# Nanobody substitutions against a Paracoccus BrnT family toxin

Target, a BrnT family toxin from an unclassified Paracoccus (possibly one domain of it): MVFGDQVFEDDNHLIIPSIREIDGEERFKVVGIVGEKLFTGVFVWRGERPRFISVRRSNKGEEKAYRTAC

Starting binder, a 125-residue nanobody (VHH): DVQLVESGGGLVQPGGSLRLSCAASGRTSSIVSTGWFRQAPGKAREFVVAISLVGITYDAVSLEGRFTISRDNAKNTVYLQINSLRPEDTAVYYCASAAVYSPRRVSLPETYDYWGQGTLVTVSS

The predicted pose of the binder on its target:
Amino acid sequence: MVFGDQVFEDDNHLIIPSIREIDGEERFKVVGIVGEKLFTGVFVWRGERPRFISVRRSNKGEEKAYRTAC
Amino acid sequence: DVQLVESGGGLVQPGGSLRLSCAASGRTSSIVSTGWFRQAPGKAREFVVAISLVGITYDAVSLEGRFTISRDNAKNTVYLQINSLRPEDTAVYYCASAAVYSPRRVSLPETYDYWGQGTLVTVSS
């Protein structure tokens, strides 16, 4: 199981805004490698800490964004 | 749109300290990174320090830890504390913000979407 904090441990992690705003609160994605696989954590920002909504394998668009940022 | 306004610049003596502020307004909830850059006369713009949305900080190794970034989310303001000021720190200091963040690119000016007009810091005896 991969926790959101592990995604931030990738020195090359990417943070991007999420387009999906459902409750008027902006969501963010963190994309990073955990082990040998690319994961995306979806979170909201609460005070000084992220609150993760989900952590899943990255999709093709997120992988492209990650490679382009490197 | 995001607007950034720097303040706190001025004339200081070597060894002194200054605290610069960068106040953000507009669509500030989309900011995922804020950085400080500086530009001395006749030189290229230089990365100083940055802070990510989650509080990870990055600083230029050549500045030897004299520059500290912090953030006050309630005020939408990012601060730059400059200690042990030297004449070579004389420059216009710019804050910048980005909606996309990557640690490898945080020092590159072209990755920042919005820029302030800058605040002048002059260090002279």

The target site took in strand residues Leu14, Ile15, Ile16, Pro17, Phe28 and Phe43, helical residues Phe8 and Ala69, and loop residues Asp11, Asn12, His13, Glu26, Trp45, Gly47 and Cys70. Numbering ran sequentially along each chain, without an antibody scheme.

All structures and binding effects here were model predictions, and experiments might show otherwise. Each mutant carried one binder substitution and was compared with the running best. That was initially the starting nanobody, which could not be placed reliably on the target.

## CDR3 arginines and CDR1

Arg104→Val was evaluated in CDR3, and the mutant was predicted to bind about as strongly as the running best. Neither had a dependable binding position, so trading a long, charged side chain for a small, nonpolar one revealed little. The starting sequence was kept.

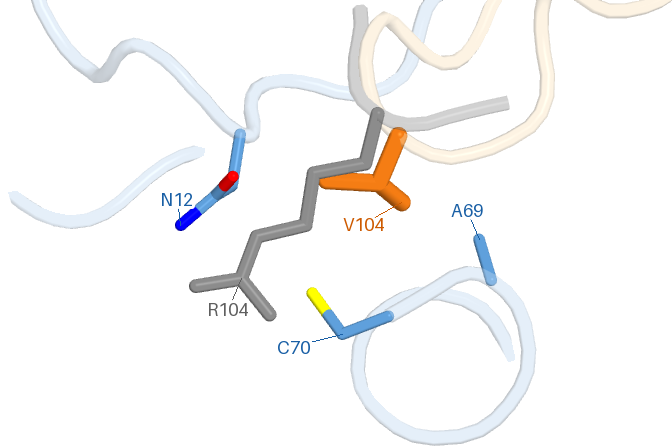
Arg104→Val near target Asn12, Ala69 and Cys70, with the old side chain gray, the new one orange and target residues blue. Dashes in these pictures mark polar contacts in a single prediction; some don't hold up in repeat predictions, and the text doesn't count them.

Predicted affinity for the neighboring Arg105→Ala mutant went down. Alanine removed the charge and most of the side chain, but both complexes were too uncertain for contacts to explain the decline. Arg105 stayed.

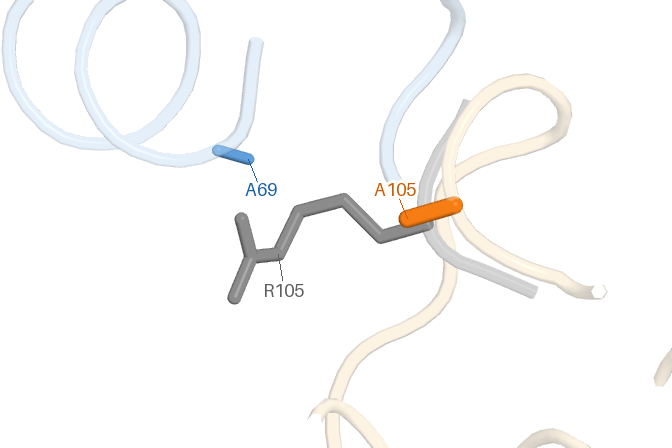
Arg105→Ala near target Ala69.

Val32→Ile, in CDR1, pushed predicted binding upward. The nanobody now took up a well-defined position, with Ile32 against target Ile15, Ile16, Pro17 and Phe28. Isoleucine keeps valine's branching and adds one carbon, which plausibly filled this hydrophobic patch better. The mutant became the running best.

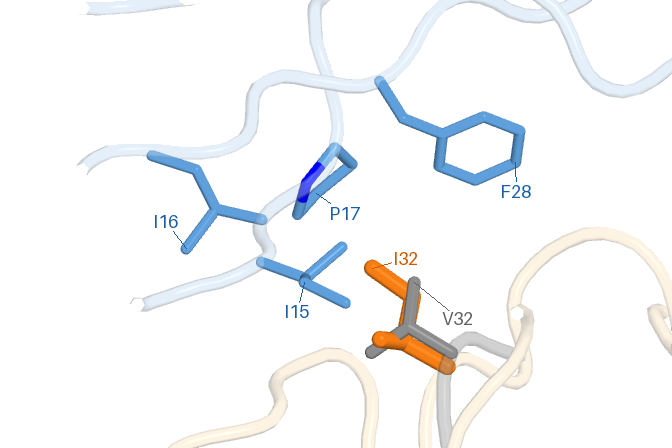
Val32→Ile with target Ile15, Ile16, Pro17 and Phe28.

## CDR2 and the target's hydrophobic face

Modelling Val54→Phe suggested much poorer binding. Binder Val54 had nestled among target Phe8, Phe43 and Trp45, whereas the mutant could not be placed with any certainty. Although aromatic rings often pair well, this cluster probably lacked room for another. Valine was retained.

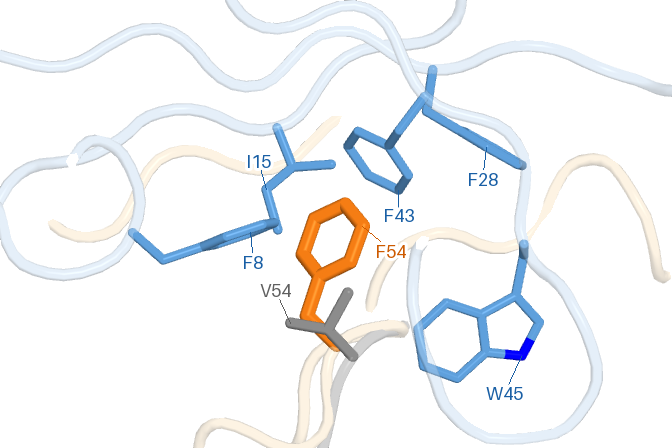
Val54→Phe, laid onto the earlier design's pose, with target Phe8, Ile15, Phe28, Phe43 and Trp45.

With Ser52→Gly applied, predicted binding fell sharply. Binder Ser52 had only grazed target Ile15, yet the glycine mutant had no reliable binding position. So faint a contact hardly explained the loss. Serine may instead have helped shape CDR2, which a flexible glycine could loosen, and it was kept.

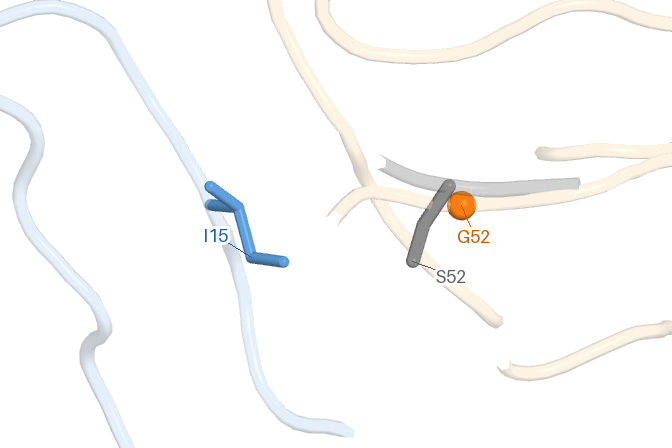
Ser52→Gly, laid onto the earlier design's pose, with target Ile15.

## CDR3 along the target's helix and strand

Swapped into the running best, Arg105→Leu boosted predicted binding. Leucine lay against target Ala69, as arginine had. Elsewhere, binder Leu53 gained contact with target Ile15, and framework Asn73 formed a hydrogen bond to the backbone of target Gly47. An uncharged side chain probably suited the nonpolar alanine, while the earlier Arg105→Ala result hinted that some bulk was needed too. This mutant became the running best, carrying Ile32 and Leu105.

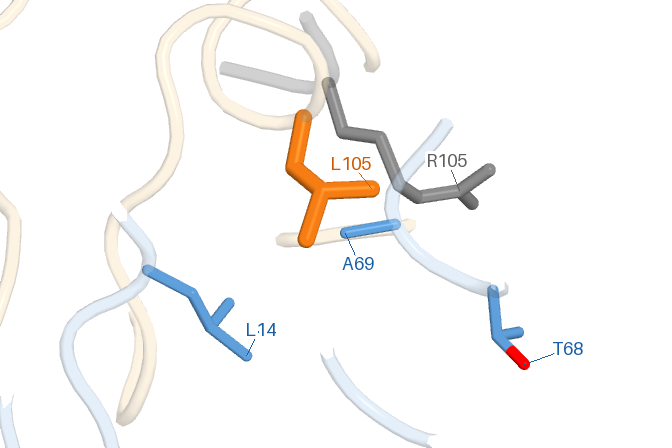
Arg105→Leu with target Leu14, Thr68 and Ala69.

Leu105→Lys was evaluated, and this binder was predicted to bind far more weakly than the running best. Lysine still touched target Ala69 and added a hydrogen bond to the backbone of target Thr68. Binder Ser102 also bonded to the Ala69 backbone, while binder Leu53 lost target Ile15. The new hydrogen bonds may not have repaid the cost of drawing a charge out of water. Leucine stayed.

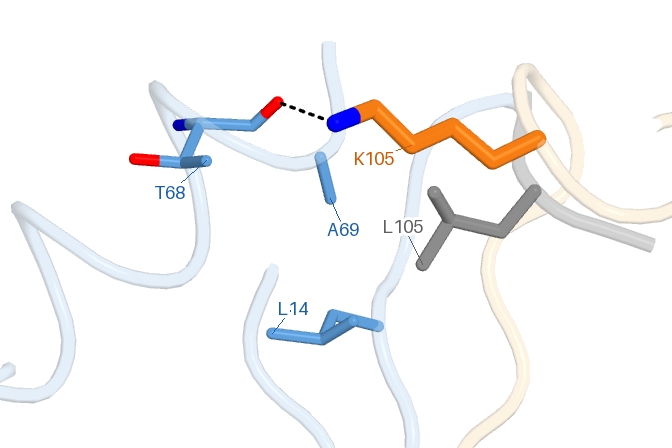
Leu105→Lys with target Leu14, Thr68 and Ala69.

Predicted affinity for Arg104→Val, now made with Ile32 and Leu105 present, went down steeply. Binder Arg104 had rested against target Asn12 and Cys70, and with valine the complex became uncertain. Valine was probably too short to reach them. A substitution that had looked neutral in a poorly placed binder proved costly once there was a defined interface to lose, and arginine was retained.

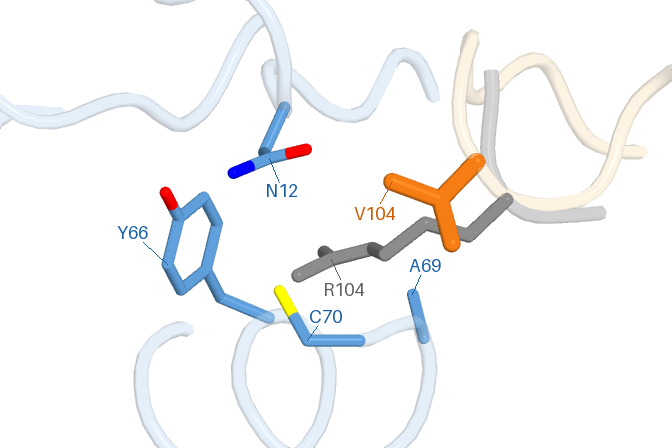
Arg104→Val with target Asn12, Tyr66, Ala69 and Cys70.

Tyr101→His pushed predicted binding far downward. Binder Tyr101 had contacted target His13 and Ile15 and shared a backbone-to-backbone hydrogen bond with Ile15. Histidine kept both Ile15 interactions but lost His13. The wider interface shifted too: binder Leu53 exchanged target Ile15 for Phe43, and binder Val100 and Pro103 gained target Ile16 and Asp11, respectively. Binder Ile56 lost target Phe8, and the bond from binder Asn73 to target Gly47 disappeared. The smaller ring seemingly could not span His13 and Ile15, so tyrosine stayed.

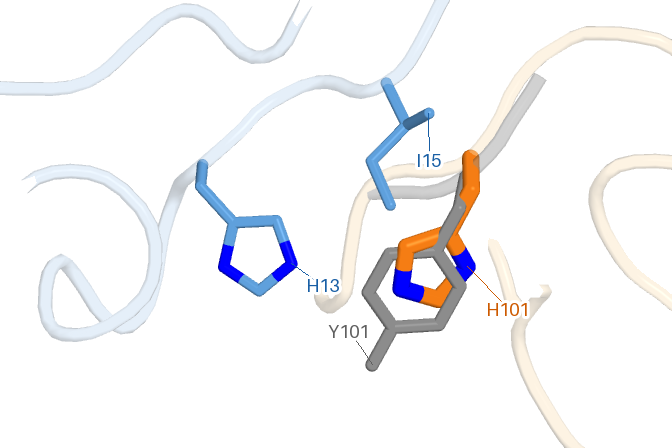
Tyr101→His with target His13 and Ile15.

## Aromatic contacts and the two loops

Modelling Ile56→Phe, in CDR2, suggested better binding to the target. Phenylalanine met the same target residues as isoleucine, Phe8 and His13, and its flat ring probably offered their rings a broader surface. Binder Leu53 lost its contact with target Ile15, which was evidently dispensable. The mutant became the running best, with Phe56 joining Ile32 and Leu105.

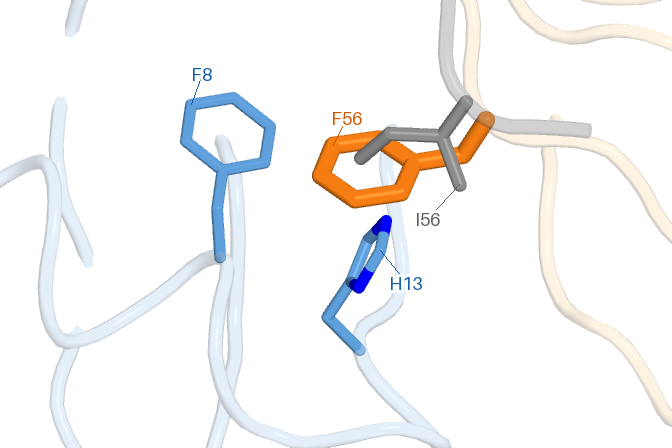
Ile56→Phe with target Phe8 and His13.

When Arg104→Tyr was applied in CDR3, predicted binding went down by a large margin. In this running best, binder Arg104 lay against target Ala69 and Cys70. Tyrosine kept both and also touched and hydrogen-bonded to target Asn12, so the contacts did not explain the drop. Together with the valine result, it hinted that arginine's flexible reach or charge mattered here. Arg104 was kept.

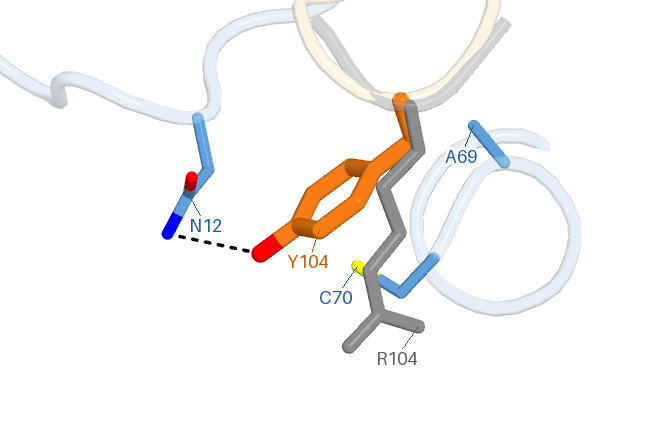
Arg104→Tyr with target Asn12, Ala69 and Cys70.

Introduced into CDR2, Leu53→Tyr severely impaired predicted binding. Binder Leu53 had fitted against target Phe28, Phe43 and Trp45, but the mutant had no trustworthy placement. Tyrosine may have crowded these rings or forced its hydroxyl into nonpolar surroundings. Leucine stayed.

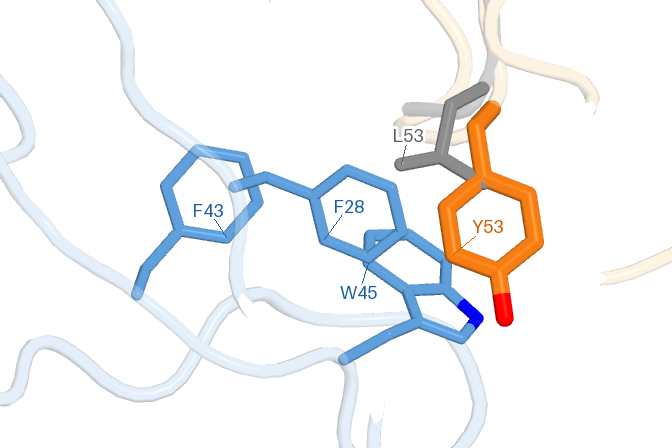
Leu53→Tyr with target Phe28, Phe43 and Trp45.

## CDR1, CDR2 and CDR3 around the target's Ile15 strand

The reversion Ile32→Val was evaluated, and the mutant was predicted to bind more weakly than the running best. Valine still touched target Ile15 and Phe28 but no longer reached Ile16 or Pro17. Binder Val100 picked up target Ile16, apparently without making up the difference. This supported the idea that isoleucine's extra carbon filled useful space, and Ile32 was retained.

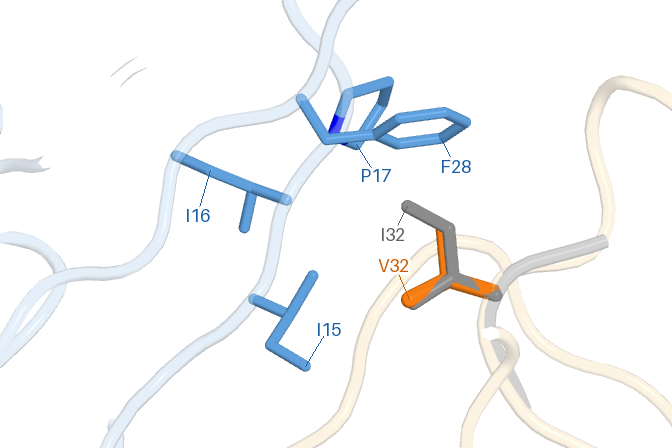
Ile32→Val with target Ile15, Ile16, Pro17 and Phe28.

Predicted affinity for the Ser102→Pro mutant dropped greatly. Binder Ser102 had sat against target Leu14, and with proline the binding position became unclear. Proline restricts the backbone and removes its amide hydrogen, which may have distorted CDR3 right beside the backbone bond between binder Tyr101 and target Ile15. Serine was kept.

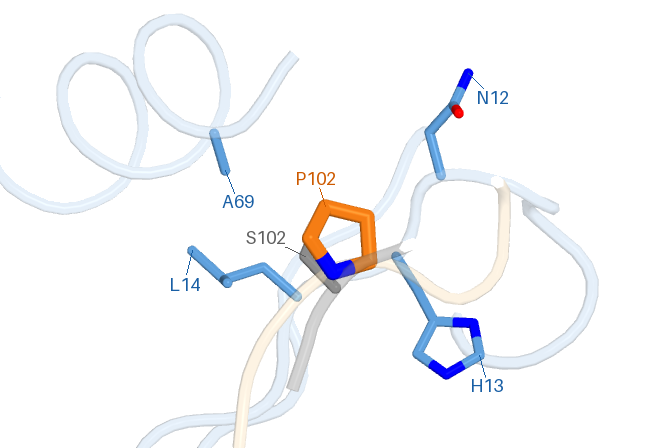
Ser102→Pro with target Asn12, His13, Leu14 and Ala69.

Ser52→Val drove predicted binding steeply downward. Serine's light touch on target Ile15 gave way to an unreliable complex, as it had with glycine, and again the contacts offered little explanation. Both replacements lacked the hydroxyl, so a small polar side chain may have been needed to support CDR2. Ser52 stayed.

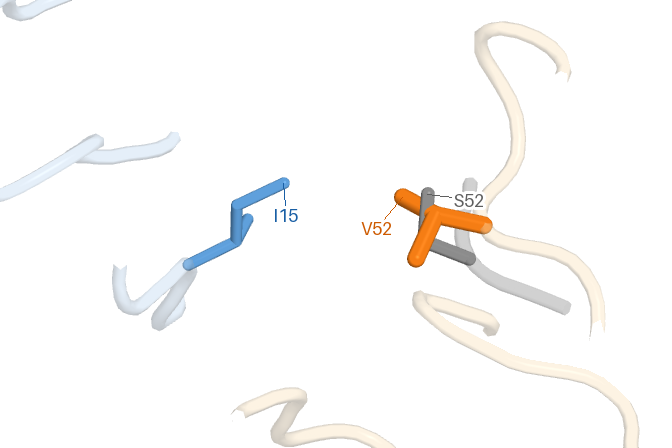
Ser52→Val with target Ile15.

Modelling Val54→Leu pointed to far poorer binding. Leucine kept target Phe8 and Trp45 but exchanged Phe43 for Pro50, and binder Asn73 lost its hydrogen bond to target Gly47. Like phenylalanine, leucine is larger than valine and branches farther from the backbone, so both results suggested a snug space suited to a compact side chain. Valine was retained.

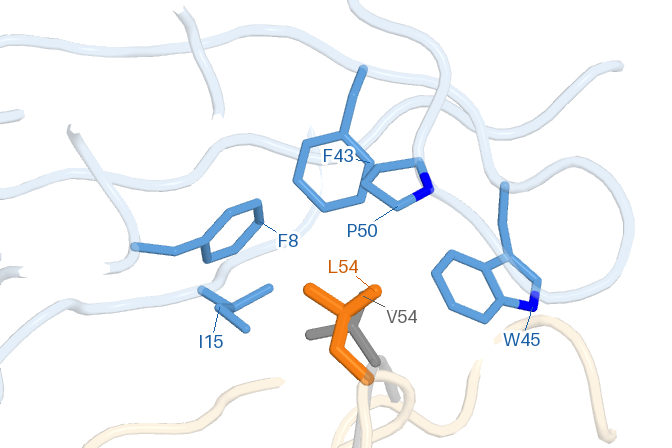
Val54→Leu with target Phe8, Ile15, Phe43, Trp45 and Pro50.

With Tyr101→Val applied, predicted binding went far down. Valine preserved the backbone hydrogen bond and the contact with target Ile15, and binder Val100 gained target Ile16, but the contact with target His13 was lost. Histidine had lost the same partner, suggesting that the backbone bond was not enough without tyrosine's reach. The running best was unchanged.

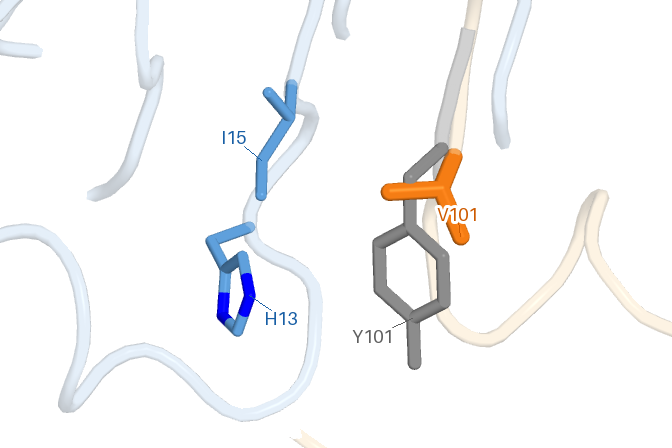
Tyr101→Val with target His13 and Ile15.

## The whole interface

The overall best design carried Val32→Ile, Ile56→Phe and Arg105→Leu. It was predicted to bind far better than the starting nanobody, and its interface was modelled with confidence.

Final binder: DVQLVESGGGLVQPGGSLRLSCAASGRTSSIISTGWFRQAPGKAREFVVAISLVGFTYDAVSLEGRFTISRDNAKNTVYLQINSLRPEDTAVYYCASAAVYSPRLVSLPETYDYWGQGTLVTVSS

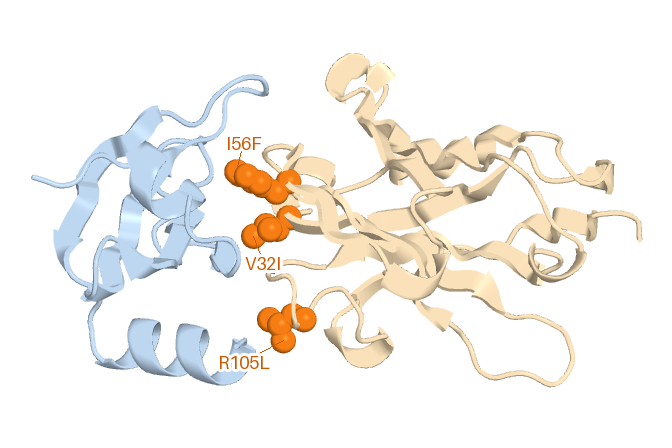
The whole final complex, with the target pale blue, the binder pale orange and the side chains that differ from the start as orange spheres.

The predictions favored closely fitted hydrophobic side chains in CDR1 and CDR2. Binder position 32 preferred isoleucine to cover target Ile15, Ile16, Pro17 and Phe28. Leu53 suited target Phe28, Phe43 and Trp45, and compact Val54 suited target Phe8, Phe43 and Trp45. Position 56 benefited from an aromatic ring against target Phe8 and His13, while position 52 did best with its small, polar serine.

In CDR3, they favored a large aromatic Tyr101 spanning target His13 and Ile15, backbone-bonded to the latter, followed by serine against target Leu14. Position 104 preferred long, charged arginine beside target Ala69 and Cys70, whereas position 105 preferred nonpolar leucine against Ala69. Binder Pro103 touched target Asn12, and binder Ser29 and Asn73 hydrogen-bonded to target Glu26 and the Gly47 backbone, respectively, but these positions were never varied.

The predictions argued against larger side chains at binder positions 53 and 54, smaller ones at 32 and 101, glycine or valine at 52, proline at 102, valine or tyrosine at 104, and alanine or a positive charge at 105. Added hydrogen bonds at 104 and 105 accompanied large predicted losses, so the modelling favored fit and matching chemistry over simply adding interactions.